Scientist: The target is the DUF4142 domain-containing protein from Longitalea, possibly just one domain of it.

Target sequence: MKKSFIGKLCVLVLVFFAACDKDDDKDNNLSKIDRNFITQASYANNAEIAAGAVAAAKGSDSAVRSYGAHMVTEHTTAQDELRNLASKWGIETPLTPDSMHIALVQRISTLQGLAFDTAYMKSQVMDHIVAIELFQQEATNGENRKLRAYANKYLPHVRMHKVRADSILARLQ

Starting nanobody, numbered sequentially along the chain: EVQLVESGGGLVQTGDSLRLSCAASGSLSSDYGVAWFRQAPGKQRELVARVIIGFLTIYADFAKVRFTISRDTAKQTVYLQMSSLRPEDTAVYYCAVEDNKKMYWGQGTQVTVSS

Predicted complex (target, then binder):
């Protein structure tokens, strides 16, 4: 039969920690919008880095190569910041793009010349429309203050990426 | 179920080279992502290099010239070749693998570069 004093002390400590864990759990302090943003923004950053690297290497048009290199640089910075934020809450971010963007990058990697440039820039316009909506949703409706600040910080960058993609694509068509 | 075992770290002098290895046990798909990260004392963990979509290599700016990530898919082993090491490269180096939306981390290997 175990000593009652030790058992009572352990139970009191466990109950106190359980109550604190329920009320102060970092995962419970993130809304569904915040959690979705962490996952989807990570996928988006990783996709832009992967596609941008291909464009920087094989784009035929110099503006396409420059745009691709810019996507690698800015989205790497953005993903590093997001990963560091998420780690403070014990959330691991994806290391890869989502499966649809993996397939997209593999597909455009088989193209050359104007066909590559056009396919890449079309994907950039579409992906940045989606990204603007994603970041705006977090900035407007997210609950976590630091995550909303992240979204607000990068929204102007994402909007400018879309503007430049539109301009390049219009010239290629 | 995948486990990662890192090796090749140690104490070296400025200008030396090191090759880090990360061997994966268990089954990985053909499309797993791999990366090396590092964390210096008092700093946040940062990306060193990664392979995306099985063939695209991406490097942090500090690593582009001096470090090379590679892998042997038959052995399920990831490498980081480091050259021209500097004291600021002193850190714990971590291997990471992502397969089927699941992230695996090694325990880390210490690299210490003395002047």

Colleague: The structures and binding outcomes here all come from computation, and none is measured.

Scientist: Is binding gained or reduced with I52S in the nanobody?

Colleague: Sharply reduced, the prediction says. I52, in CDR2, rests against the target's A50 and P97. With serine there, the complex cannot be modelled reliably. A small polar side chain is probably a poor substitute for isoleucine between two nonpolar residues.

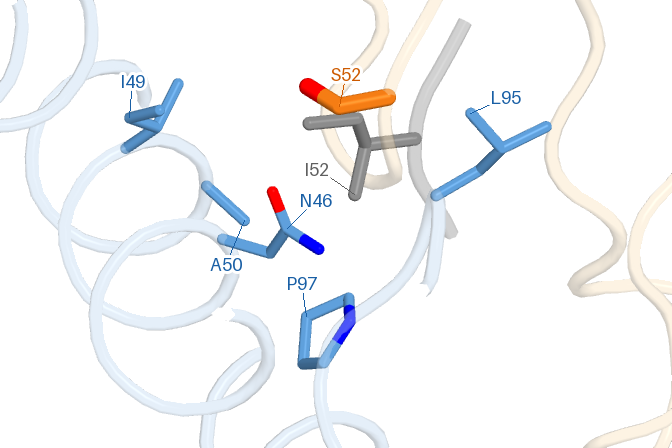
I52S near target N46, I49, A50, L95 and P97, with the old side chain gray, the new one orange and target residues blue. The close-ups each come from a single predicted structure, whose polar contacts are dashed; some don't hold up in repeat predictions, and the text doesn't count them.

Scientist: Does I52P favour or disfavour binding?

Colleague: It is predicted to disfavour it strongly, again with no dependable binding arrangement. Proline is nonpolar, but its ring restricts the backbone and has less reach than isoleucine, so it may be unable to preserve the fit against target A50 and P97.

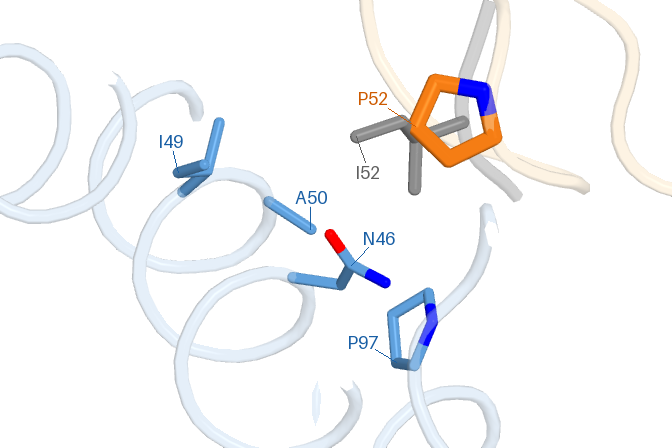
I52P with target N46, I49, A50 and P97.

Scientist: Would you expect G33K to keep, gain or lose binding?

Colleague: It is likely to gain. Glycine at this CDR1 position only grazes target L95 and T96, whereas lysine lies against T96. Elsewhere, the backbone of binder R45 gains a hydrogen bond to target N84, and binder L47 meets target T76.

There are costs: binder E98 loses its contact with target P94 and its hydrogen bonds to T96, and binder E46 comes close to the similarly charged target D80. The benefit may therefore reflect a wider adjustment as well as the longer side chain. G33K becomes the template.

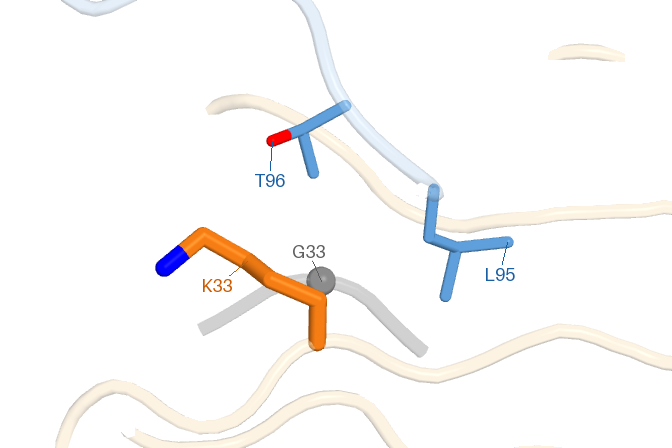
G33K with target L95 and T96.

Scientist: What does I52D do to binding on that template?

Colleague: Predicted binding falls steeply. The isoleucine touches target P97 here, while the aspartate variant has no trustworthy placement. Putting a charge against a nonpolar ring is probably costly. Taken with serine and proline, this suggests the position needs a substantial hydrophobic side chain.

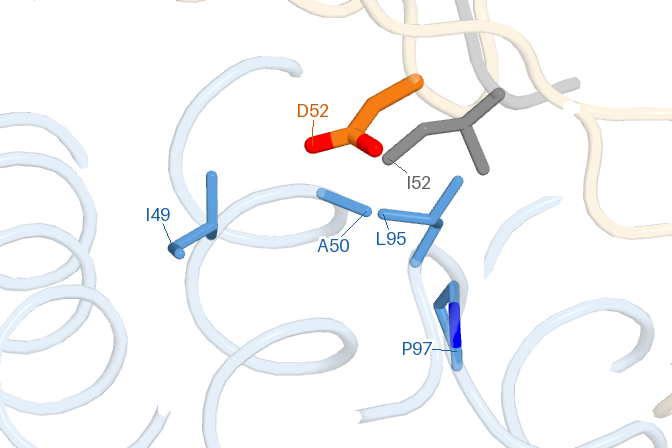
I52D with target I49, A50, L95 and P97.

Scientist: And is I53M favourable or unfavourable?

Colleague: Favourable, in the model. I53, also in CDR2, contacts I102, V105 and Q106 on a target helix. Methionine keeps the hydrophobic pair, I102 and V105, and gives up Q106. Its flexible, unbranched chain may settle against that pair more comfortably, though the contacts alone don't explain the gain. The template is now G33K/I53M.

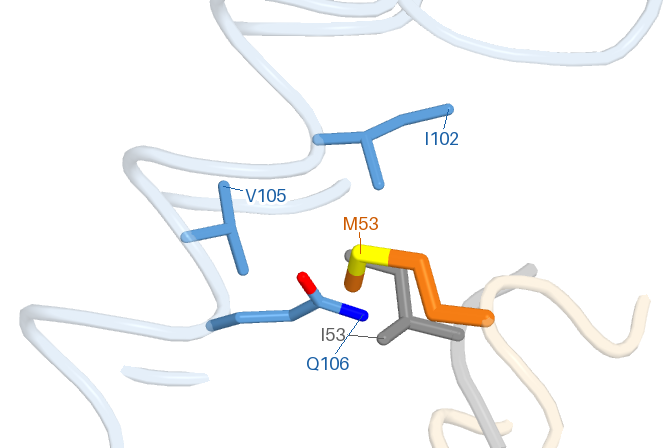
I53M with target I102, V105 and Q106.

Scientist: Is I58L likely to keep, gain or lose binding?

Colleague: Likely to lose some. I58, in CDR2, sits against target I49. Leucine keeps that contact and adds target A50, but binder I52 loses A50, binder L47 loses target T76, and binder D61 loses target T73. Moving the branch point of the side chain may nudge the nanobody enough to loosen its other contacts.

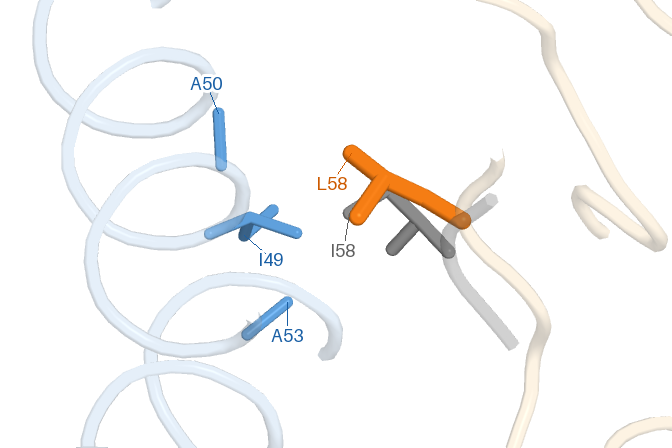
I58L with target I49, A50 and A53.

Scientist: Does M103F raise or lower binding?

Colleague: It lowers predicted binding a great deal. M103, in CDR3, lies along E92 and L95 of a target loop. Phenylalanine touches E92, T93 and P94 but misses L95. Binder A35 also loses L95, and binder D61 loses target T73. The rigid ring touches more of the loop, yet apparently cannot replace the hold on that leucine.

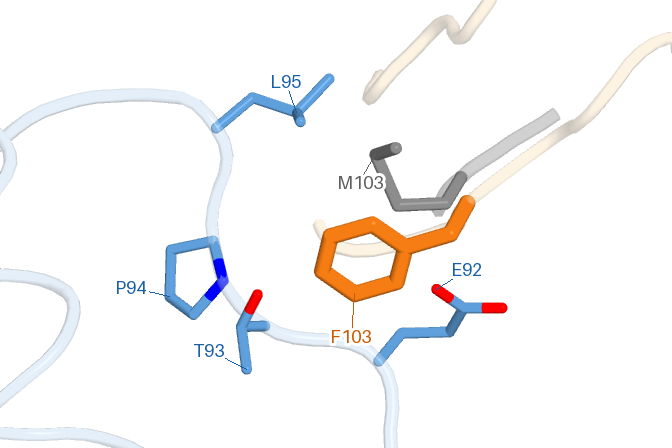
M103F with target E92, T93, P94 and L95.

Scientist: How does A35P bear on binding?

Colleague: It is expected to disfavour it heavily. A35, in CDR1, is another residue touching target L95, and the proline variant yields no credible complex. Proline removes a backbone hydrogen-bond donor and could distort the strand that presents this small side chain to the leucine.

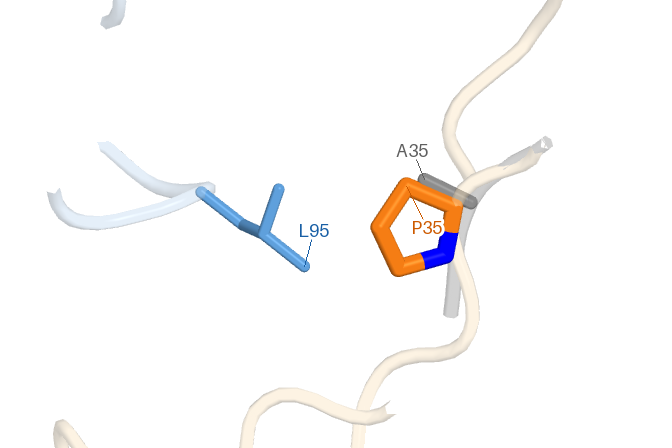
A35P with target L95, the variant superimposed on the earlier design's pose.

Scientist: Should E98D keep, gain or lose binding?

Colleague: It is likely to lose a lot. E98, in CDR3, both leans on target L95 and hydrogen-bonds to its backbone. Aspartate still touches L95 but lacks the bond, and binder M103 loses target E92. The charge is the same, so the likely problem is reach: aspartate is one carbon shorter.

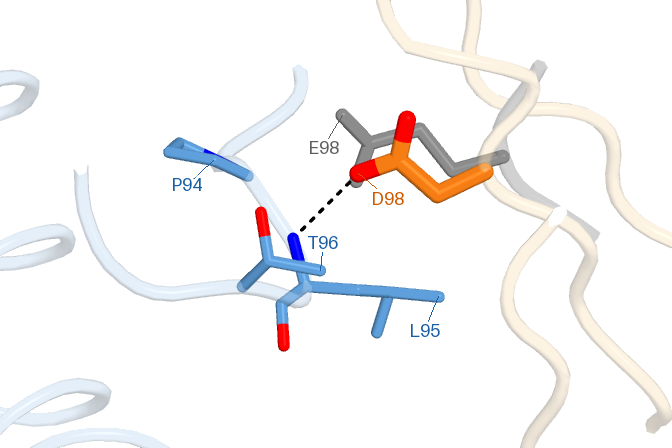
E98D with target P94, L95 and T96.

Scientist: Is binding gained or reduced with A35E?

Colleague: Greatly reduced in the prediction, which cannot place the nanobody with any certainty. Where alanine offers target L95 a methyl group, glutamate brings bulk and charge. Along with the proline result, that suggests a tight, nonpolar spot suited to a small residue with an ordinary backbone.

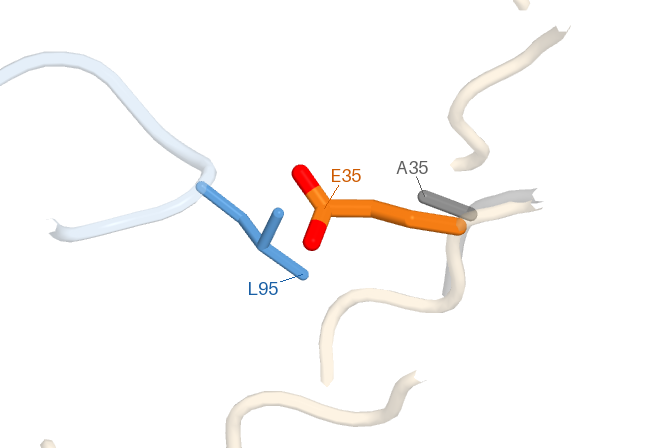
A35E with target L95, the variant superimposed on the earlier design's pose.

Scientist: Does Y59F help or hinder binding?

Colleague: It is predicted to hinder it. Y59, in CDR2, only brushes target V72, and phenylalanine makes no consistent contact with the target. Binder R50 gains a nonpolar contact with target L95, while binder I52 loses target A50. The missing hydroxyl might affect how CDR2 sits, but the contacts give no clear explanation.

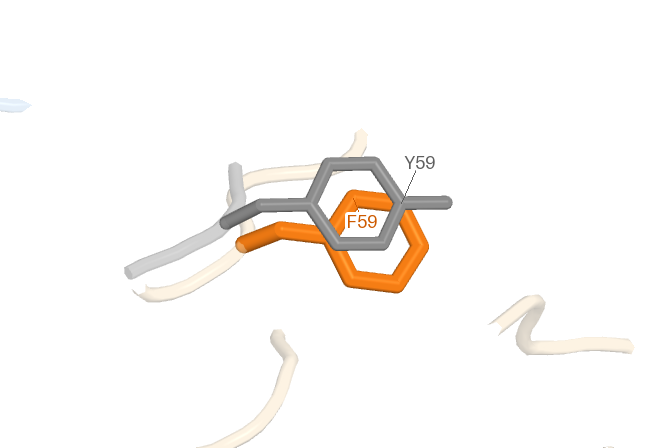
Y59F, with no target residue near enough to be drawn.

Scientist: What do you expect for E98S?

Colleague: A large loss of predicted binding, with no reliable model of the complex. Serine can form hydrogen bonds, but it is probably too short either to reach the backbone of target L95 or to lie against that residue as glutamate does.

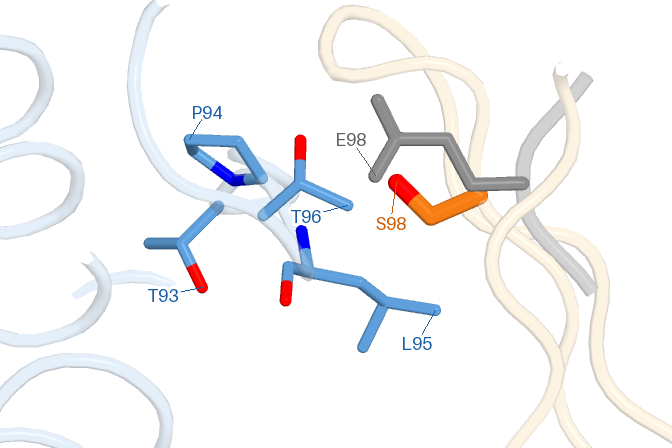
E98S with target T93, P94, L95 and T96, the variant superimposed on the earlier design's pose.

Scientist: Does E98V strengthen or weaken binding?

Colleague: It weakens it severely in the model, and the nanobody's position is again uncertain. Valine might seem a natural neighbour for target L95, but its side chain cannot hydrogen-bond to the backbone. Aspartate, serine and valine together suggest that this position needs both length and a polar tip.

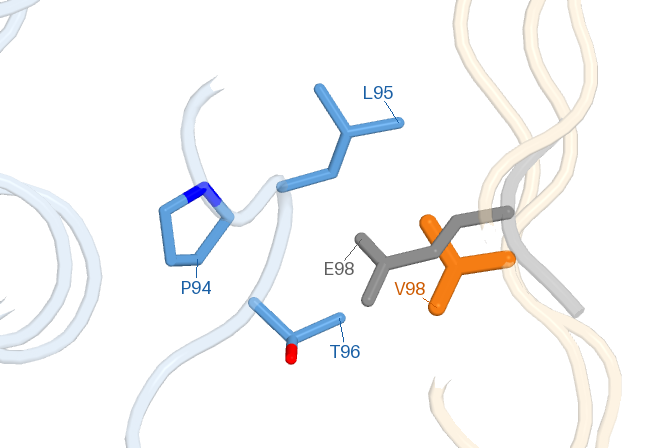
E98V with target P94, L95 and T96.

Scientist: Is M103S favourable or unfavourable?

Colleague: Very unfavourable, by prediction. Methionine's contacts with target E92 and L95 give way to a faint touch on E92 and T93, and binder A35 loses L95 too. Serine and phenylalanine differ greatly in size, yet both cost the same two contacts with L95. That points to a need for a long, flexible, nonpolar chain.

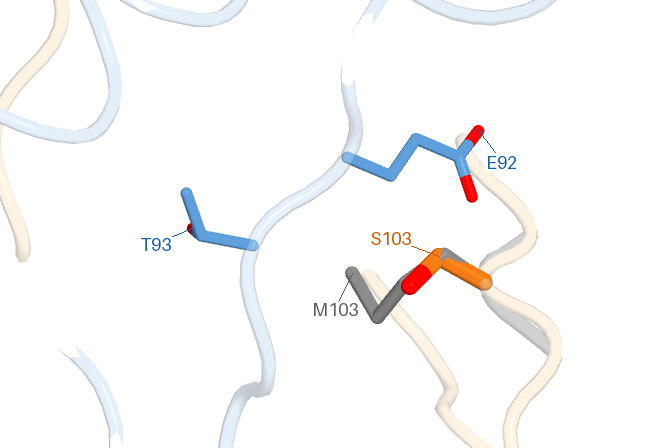
M103S with target E92 and T93, the old binder superimposed on the new pose.

Scientist: Would R50K keep, gain or lose binding?

Colleague: It is likely to lose much of it. R50, in CDR2, hydrogen-bonds to target N46 and to the backbone of L95, although it sits near another positive residue, target R83. With lysine, the nanobody docks differently and position 50 has no lasting target contact. Lysine keeps the charge, and plausibly cannot reproduce the bonds that make it tolerable.

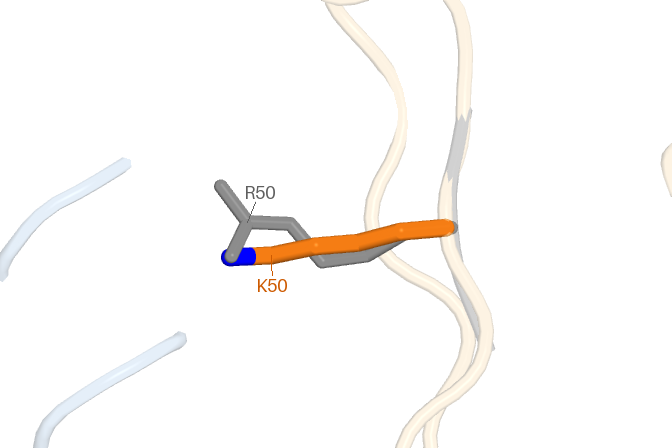
R50K, the old binder superimposed on the new pose, with no target residue near enough to be drawn.

Scientist: Is binding gained or reduced with I58G?

Colleague: Markedly reduced, as computed, and no convincing bound structure emerges. Glycine removes the whole side chain that meets target I49 and makes the backbone more flexible. Since leucine also does worse here, both the bulk and the particular shape of isoleucine seem to matter.

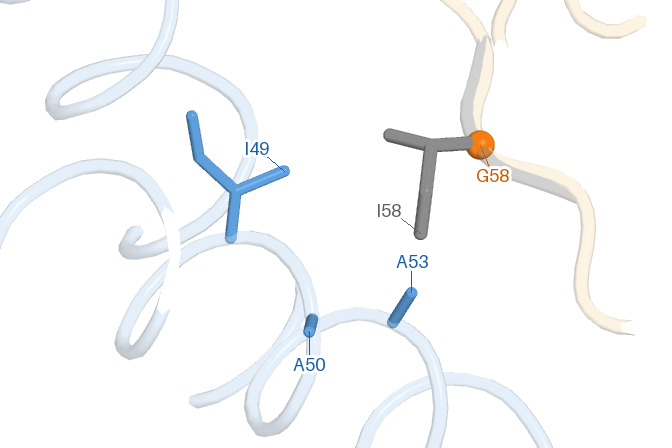
I58G with target I49, A50 and A53, the variant superimposed on the earlier design's pose.

Scientist: Does R50N favour or disfavour binding?

Colleague: It is predicted to favour it strongly. Asparagine retains arginine's hydrogen bond to the backbone of target L95. The bond to target N46 goes, but so does the positive charge near target R83. Relief of that repulsion, with the backbone bond intact, is the likely reason. It also fits lysine, which keeps the charge and loses the bond. R50N joins the template.

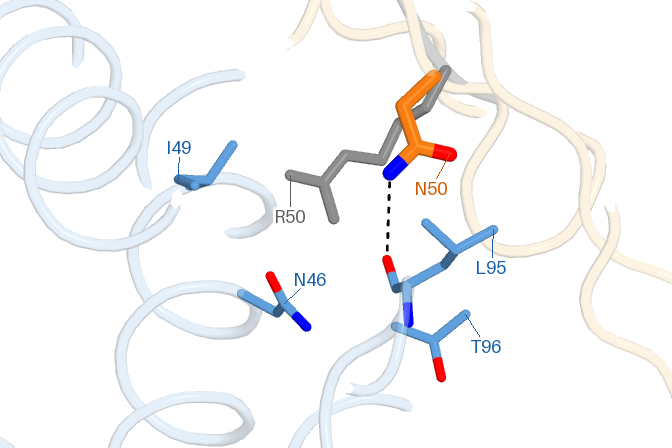
R50N with target N46, I49, L95 and T96.

Scientist: Which design comes out best overall?

Colleague: G33K/R50N/I53M. Its predicted binding is far better than that of the starting nanobody, and its interface is modelled with confidence.

Final sequence: EVQLVESGGGLVQTGDSLRLSCAASGSLSSDYKVAWFRQAPGKQRELVANVIMGFLTIYADFAKVRFTISRDTAKQTVYLQMSSLRPEDTAVYYCAVEDNKKMYWGQGTQVTVSS

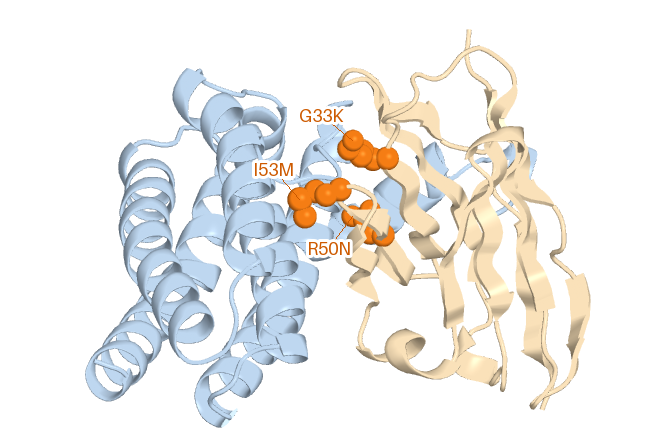
The whole final complex, with the target pale blue, the binder pale orange and the side chains that differ from the start as orange spheres.

Scientist: So what does this target want from a binder?

Colleague: Above all, the predictions favour a close fit around L95 in the target's loop. The binder surrounds it with small A35, aromatic F37 and flexible M103, while N50 and E98 hydrogen-bond to its backbone. Position 50 does best with a neutral polar side chain, and 98 with glutamate's reach. Binder K33 adds a contact with neighbouring T96.

On the target's helices, the predictions favour hydrophobic side chains of the proper shape: binder M53 against I102 and V105, and binder I58 against I49. Isoleucine is also worth keeping at 52, though it is not among the final model's main contacts, as is tyrosine at 59. Binder L56 covers target A50 and V54, and the framework supplies hydrogen bonds to target T73, D80, N84 and E92, but none of those binder positions is varied here.

The predictions argue against positive charge beside target R83, proline or acidic residues at binder positions 35 and 52, and shorter side chains at 52, 58, 98 and 103. Even conservative swaps such as E98D, I58L and R50K lose predicted binding, so similar chemistry is not enough without similar geometry.